Reading a minibinder's interface with RadC

The binder covers a mostly helical surface of the DNA repair protein RadC from Alphaproteobacteria, where valine, leucine and phenylalanine side chains lie among arginines and acidic residues.

Target sequence: MLAYVRGALAHEPREQFRVLYLDKRNILMREEHRADGTVDHAPVYVREVVRRALELSASAMILVHNHPSGDPTPSRADIEMTRRVIEAARVFDIQVHDHVVVGREGEQSFRALGLI

Starting minibinder, 93 residues: MSRSASRLLRLIFSKGYRPLLIKLFMLVEEVEEFAERGPSAEEFRREAERAIREARRAVEEAARSMSPEEAREIRRALAALAREMRDEVRRVQ

Predicted complex (target, then binder):
């Protein structure tokens, strides 16, 4: 499933952001597209990401997006947005398991990098 | 998210009033997003006051199906958030 999302995003010419919402048993409840922005940056609204988690009664989420450049290195903006999602989600005991950035050159996990 | 906002939202979350929770979460986040744009003190004051008015209205509507004790608790937490936002307006000026 994550491999499918990675393959779908790795070659996209625009930055796309997806959220995988999970129940308390970590079973996928829903995959949602959050933004289809410009080539450089898709605007992602923290409030919308968390609102959907609340509406779905999700207990966790995984964030995924691509870098059209092909370089999967998280940007400062990616890091800050992820922190905001974690902070907002924590109020409601919703876990952010990871944020995976994909590109043609590979993928990077926030958790593996110690950013989560 | 401020301490008062987190406390209010966590309180509502713990009581299971999910439509109210979502409404208030969205109002809080909208104000925080607005504040990040660097508004003037007057612009921030207007946005914060609008959000608190809307939050009060939502709380009073939901209170019709709450116990009096729960409603008082939530109103008190909302008042604390409103006080905090007024203090924040003074700091922005």
């Amino acid at each position: 499933m994550l491999a499918y999302v990675r393959g779908a995003l790795a070659h996209e010419p625009r930055e796309q952001f997806r959220v995988l919402y999970l129940d308390k048993r970590n079973i996928l409840m829903r995959e949602e597209h959050r933004a289809d922005g410009t080539v450089d940056h898709a605007p992602v609204y923290v409030r919308e990401v968390v609102r959907r988690a609340l509406e779905l009664s999700a207990s966790a989420m995984i964030l995924v997006h691509n870098h059209p450049s092909g370089d999967p290195t998280p940007s400062r903006a990616d890091i800050e947005m992820t922190r905001r999602v974690i902070e907002a989600a924590r109020v409601f005991d919703i876990q952010v398991h990871d944020h995976v950035v994909v590109g043609r050159e590979g993928e990077q996990s926030f958790r593996a990098l110690g950013l989560i | 998210m401020s301490r008062s906002a987190s406390r209010l939202l966590r309180l509502i979350f713990s009581k299971g009033y999910r439509p109210l929770l979502i409404k208030l979460f969205m109002l809080v986040e909208e104000v925080e997003e607005f504040a990040e744009r660097g508004p003037s003190a007057e612009e921030f004051r207007r946005e914060a006051e609008r959000a608190i008015r809307e939050a009060r209205r939502a709380v009073e509507e939901a209170a019709r199906s709450m116990s009096p004790e729960e409603a008082r608790e939530i109103r008190r937490a909302l008042a604390a958030l409103a006080r905090e936002m007024r203090d924040e307006v003074r700091r922005v000026q």

One target helix supplies Val46, Arg47, Val50, Arg51, Leu54 and Glu55, and another supplies Arg84, Glu87, Ala88, Val91 and Phe92, with Ser57 and Asp93 in nearby loops. The binder meets this surface mainly through its first two helices.

All structures and binding effects here are model predictions, and experiments might show something different. Each design makes one replacement in the binder and is compared with the reference, the best design so far, beginning with the starting sequence.

Which is expected to bind more tightly, the D87R design or the reference? Prediction: neither; they look equivalent. Binder position 87, on helix 4, makes no lasting contact with the target as aspartate or arginine, which probably explains why reversing its charge matters little. Elsewhere, binder Arg18 gains a hydrogen bond to target Ser57, without evident benefit.

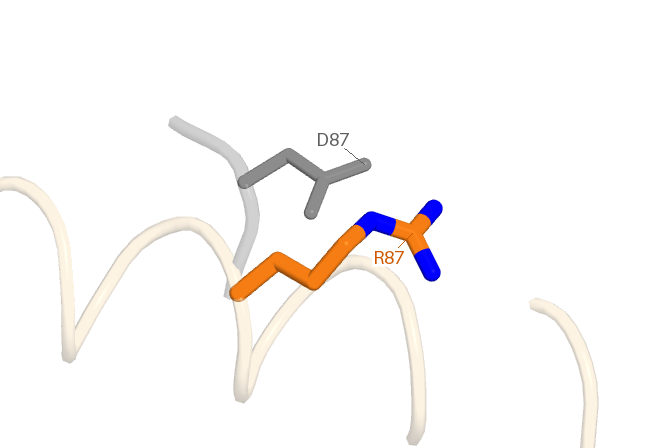
D87R, with the old side chain gray and the new one orange; target residues, blue in these close-ups, are too distant to appear. Only one of the repeated predictions is pictured each time, with dashes for its possible hydrogen bonds; only those that persist from model to model count as bonds in the text.

Any binding penalty from F25E? Prediction: yes, a large one. Phe25, on binder helix 2, nestles among target Arg47, Val50, Leu54, Ala88 and Phe92, spanning both helices. With glutamate, the binder cannot be placed reliably on the target. Putting a charge where a ring covers nonpolar surface is the likely cost.

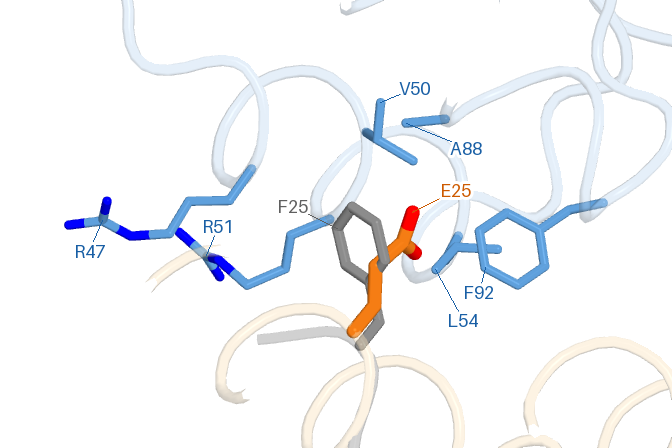
F25E laid onto the reference's pose, with target Arg47, Val50, Arg51, Leu54, Ala88 and Phe92.

Is the binder worse after E36A? Prediction: no, it binds about the same. Glu36, on binder helix 2, forms a salt bridge with target Arg84, while alanine has no stable contact. The bridge seems dispensable, perhaps because water satisfies these charges nearly as well.

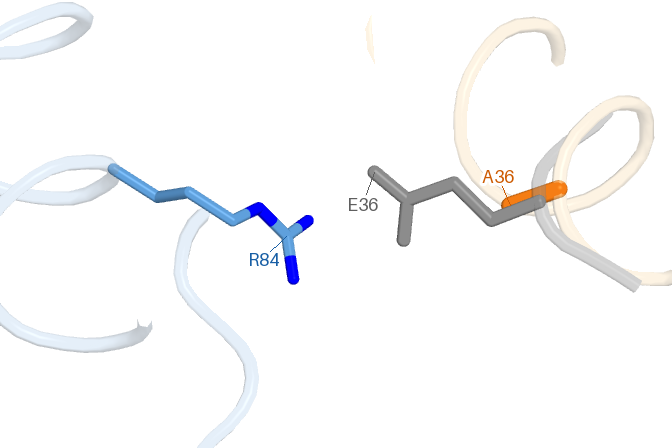
E36A beside target Arg84.

Does the binder hold the target better with E33D? Prediction: no, about the same. Glu33, on binder helix 2, lies against target Arg47 and pairs with its charge. The shorter aspartate keeps only the salt bridge, and binder Met1 loses its backbone hydrogen bond to target Glu87. Both losses appear tolerable.

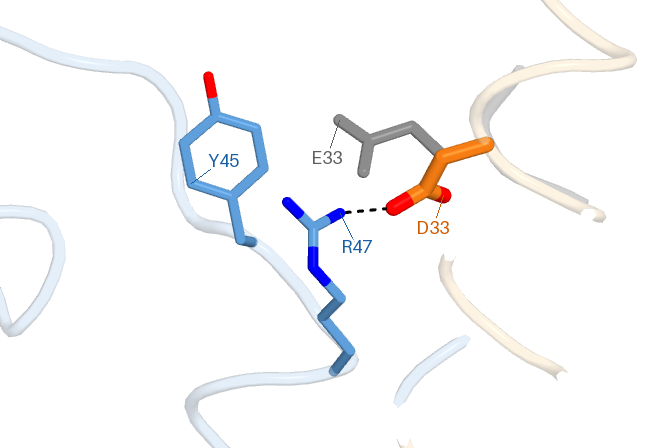
E33D with target Tyr45 and Arg47.

What does R18K do for binding? Prediction: improvement. Arg18, on binder helix 2, donates a hydrogen bond to the backbone of target Leu54. Lysine keeps it, adds bonds to the target's Glu55 backbone and Ser57, and rests against Glu55, although binder Met1 loses its bond to target Glu87. The compact amino group may fit better among the oxygens exposed where this target helix ends. This design becomes the reference.

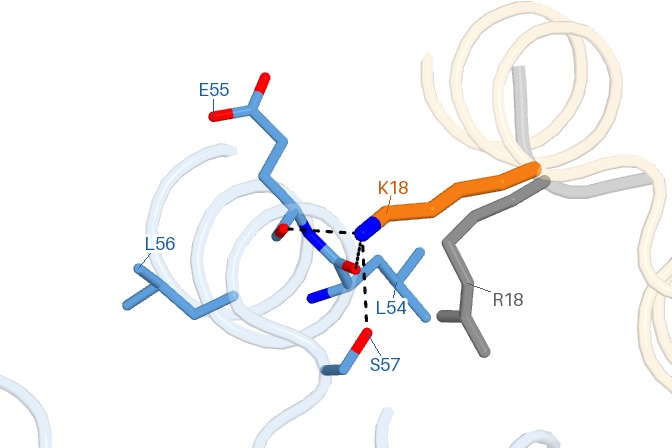
R18K with target Leu54, Glu55, Leu56 and Ser57.

Verdict on E36D? Prediction: neutral. Despite being a carbon shorter, aspartate preserves the salt bridge from binder helix 2 to target Arg84. As with alanine, the outcome suggests that little depends on this position.

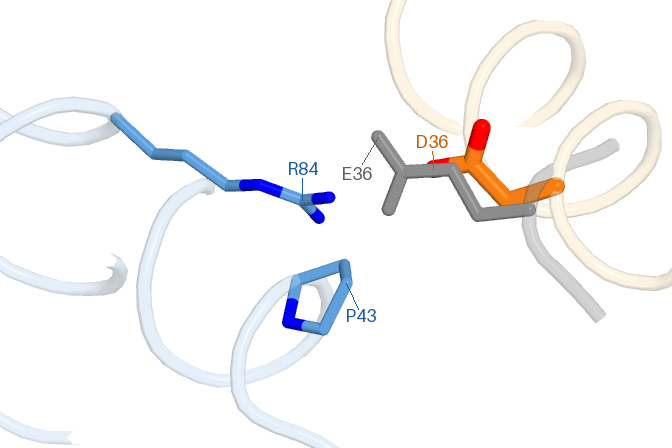
E36D with target Pro43 and Arg84.

Compare the S6F design with the reference: which should bind more tightly? Prediction: neither stands out. Ser6, on binder helix 1, only grazes target Val91, whereas phenylalanine settles against it. More nonpolar contact here is apparently not enough to help.

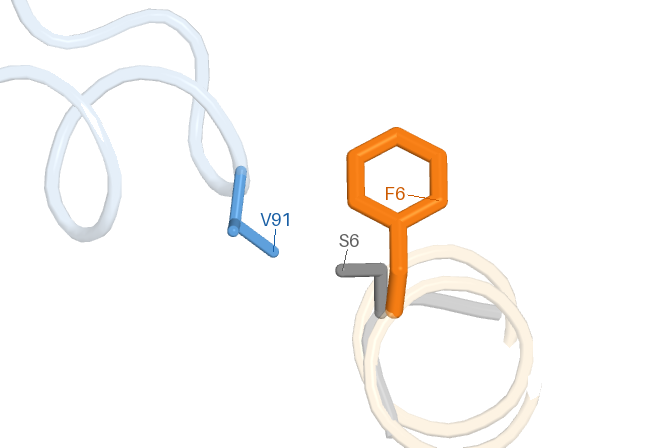
S6F beside target Val91.

Does I22T carry a binding penalty? Prediction: yes, a heavy one. Ile22, on binder helix 2, presses against target Leu54 and Glu55; the smaller, polar threonine merely brushes them and Arg51. Binder Lys18 loses its bond to target Leu54, and binder Arg10 its contact with target Val91, though binder Phe13 now meets target Asp93. Isoleucine's nonpolar bulk may help seat the surrounding interface.

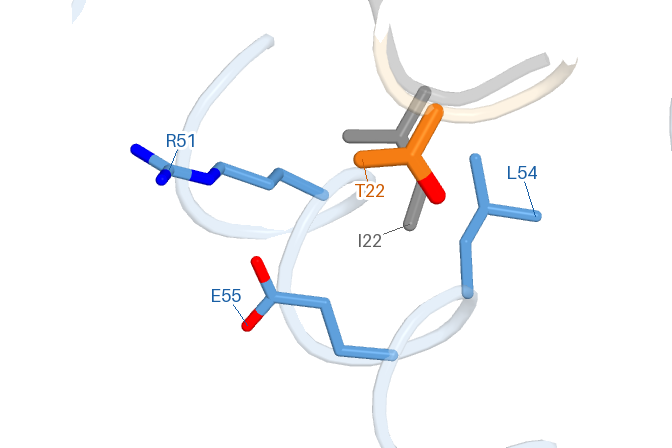
I22T with target Arg51, Leu54 and Glu55.

Does L9Y leave the binder worse than the reference? Prediction: no, it binds about as well. On binder helix 1, tyrosine lies against target Phe92 as Leu9 does, so its ring seems an adequate nonpolar substitute. Binder Met1 gains contact with target Ala88, while binder Arg10 and Phe25 lose theirs with target Val91 and Leu54, respectively.

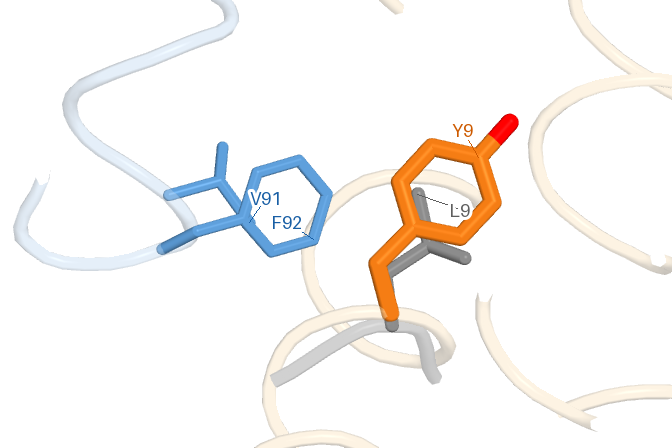
L9Y with target Val91 and Phe92.

Is binding better with L9R? Prediction: no, far worse. In place of binder Leu9's contact with target Phe92, there is no trustworthy bound arrangement to inspect. Since the bulky tyrosine is tolerated, charge beside the target's ring is a likelier cause than size alone.

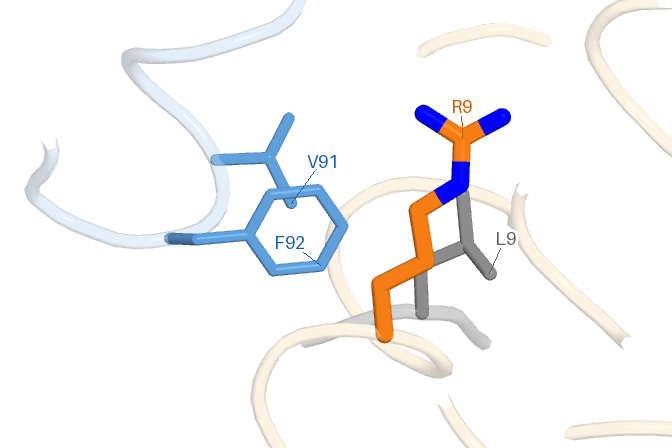
L9R with target Val91 and Phe92.

What verdict describes the binding consequence of L21W? Prediction: decline, and a steep one. Leu21, on binder helix 2, also touches target Phe92, and with tryptophan the binder's placement becomes uncertain. Both side chains are hydrophobic, so the double ring is probably too large for the space.

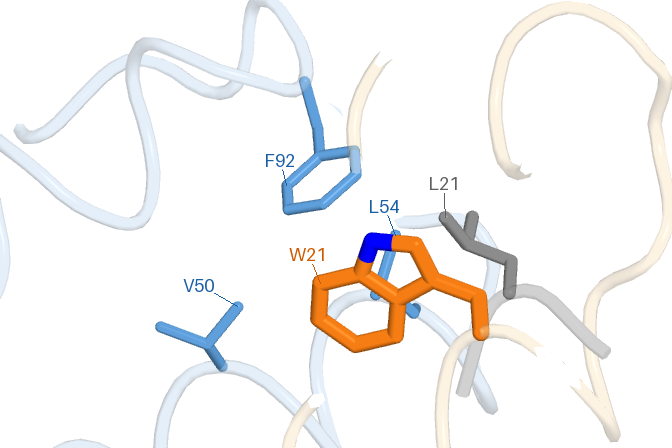
L21W with target Val50, Leu54 and Phe92.

What is the verdict on F13L? Prediction: neutral. Leucine maintains the contact that Phe13, on binder helix 1, makes with target Phe92. An aromatic ring therefore seems unnecessary here.

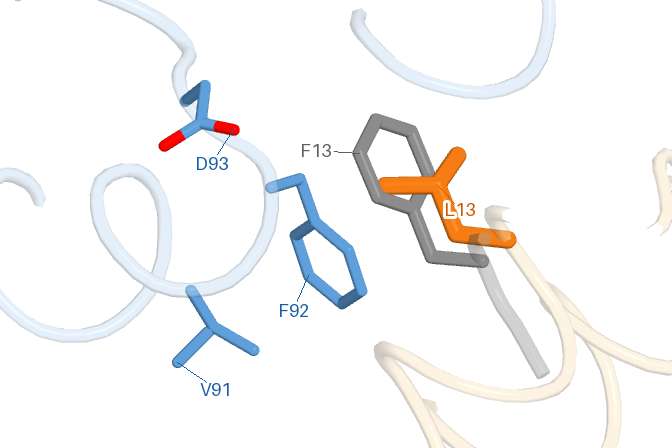
F13L with target Val91, Phe92 and Asp93.

Between the K18M design and the reference, which is modelled to bind more tightly? Prediction: the reference. Methionine leans on target Leu54 but cannot donate the hydrogen bonds that binder Lys18 makes to the target's Ser57 and the Leu54 and Glu55 backbone. Together with the arginine comparison, this suggests that well-placed donors matter here.

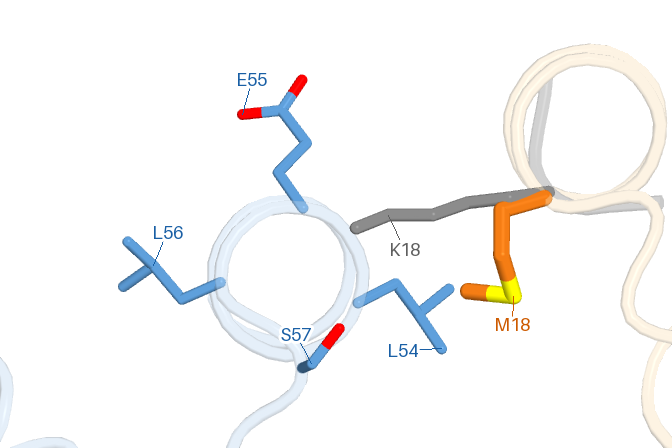
K18M with target Leu54, Glu55, Leu56 and Ser57.

Any cost to binding from S6R? Prediction: none; it is a bonus. Arginine extends from binder helix 1 to lie against target Val91, which serine hardly reaches. Phenylalanine makes that contact too without helping, so the contacts alone do not explain the gain. Binder Arg6 joins Lys18 in the new reference.

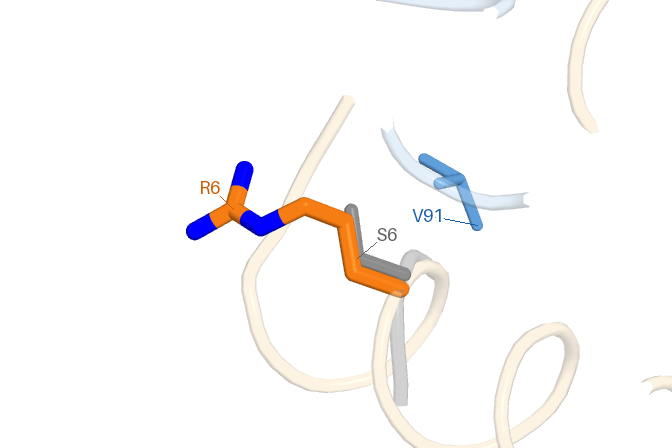
S6R beside target Val91.

Is this a poorer binder after M26L? Prediction: no, it binds much the same. Methionine and leucine both reach from binder helix 2 to target Arg47 and Arg51, whose hydrocarbon stems can accept a nonpolar neighbor. Binder Phe25 loses contact with target Ala88, at no apparent cost.

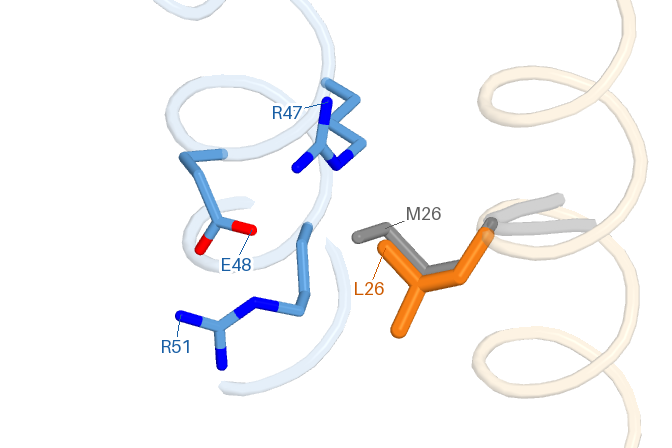
M26L with target Arg47, Glu48 and Arg51.

Does the binder bind better with E29M? Prediction: yes, better. Glu29, on binder helix 2, rests against target Arg47 without forming a salt bridge. Methionine retains that contact and adds target Val46, plausibly trading a poorly used charge for useful nonpolar surface. The replacement is carried into the reference.

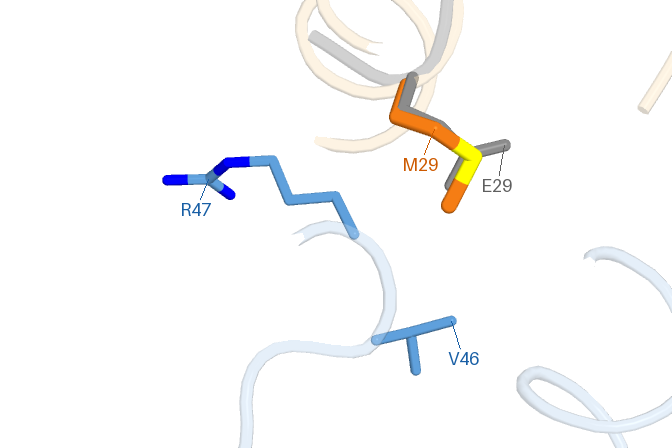
E29M with target Val46 and Arg47.

How does R10D affect binding? Prediction: decline. In the current reference, Arg10 on binder helix 1 donates a hydrogen bond to the backbone of target Val91 and forms a salt bridge with target Asp93. Aspartate loses both and only skims Val91; its negative charge may also repel Asp93.

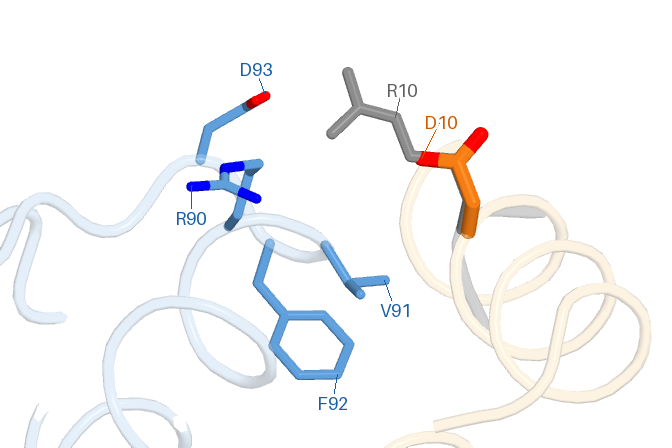
R10D with target Arg90, Val91, Phe92 and Asp93.

Verdict on F25W? Prediction: neutral. Tryptophan keeps all of binder Phe25's partners, reaches target Arg51 and donates a hydrogen bond to the backbone of target Arg47. Binder Phe13 and Glu33 also gain contacts with target Asp93 and Val44, respectively. The site evidently has room for a larger ring, but the added contacts bring no clear gain, and phenylalanine stays.

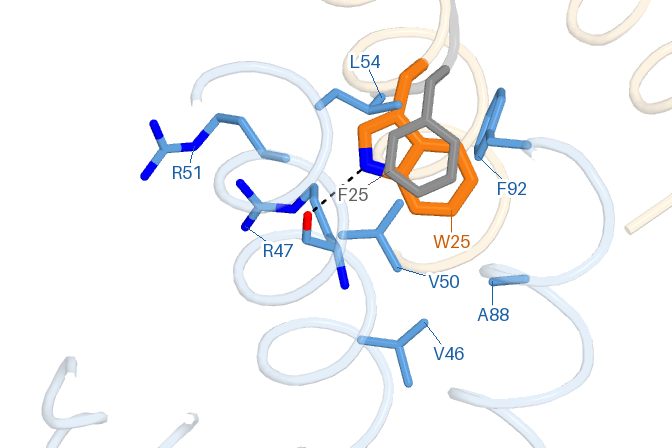
F25W with target Val46, Arg47, Val50, Arg51, Leu54, Ala88 and Phe92.

The best design combines S6R, R18K and E29M. It is predicted to bind far better than the starting design, and its interface is modelled with confidence.

Final sequence: MSRSARRLLRLIFSKGYKPLLIKLFMLVMEVEEFAERGPSAEEFRREAERAIREARRAVEEAARSMSPEEAREIRRALAALAREMRDEVRRVQ

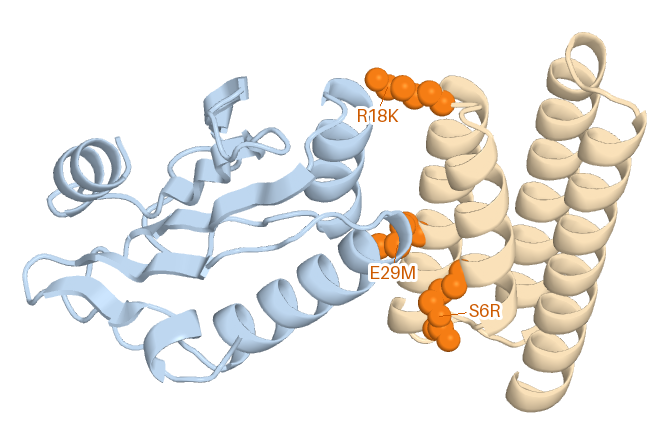
The final complex, with the target pale blue, the binder pale orange and the side chains changed by S6R, R18K and E29M as orange spheres.

The predictions favor a binder with a well-fitted nonpolar center. Binder position 25 suits an aromatic ring spanning the two target helices, while positions 9, 13 and 21 gather around target Phe92: leucine or tyrosine at 9, phenylalanine or leucine at 13, and leucine at 21. Binder Ile22 covers target Leu54, methionine or leucine serves at 26, and methionine is preferred to glutamate at 29, beside target Val46 and Arg47.

Around that center, they favor binder Lys18 for hydrogen bonds at the end of a target helix, binder Arg10 opposite target Asp93, and binder Arg6 beside target Val91. Binder positions 33, 36 and 87 are indifferent to the replacements tried. The binder changes predicted to harm binding most are glutamate at 25, arginine at 9, an oversized tryptophan at 21 and a small polar threonine at 22. Removing the donor at 18 or reversing the charge at 10 is also disfavored.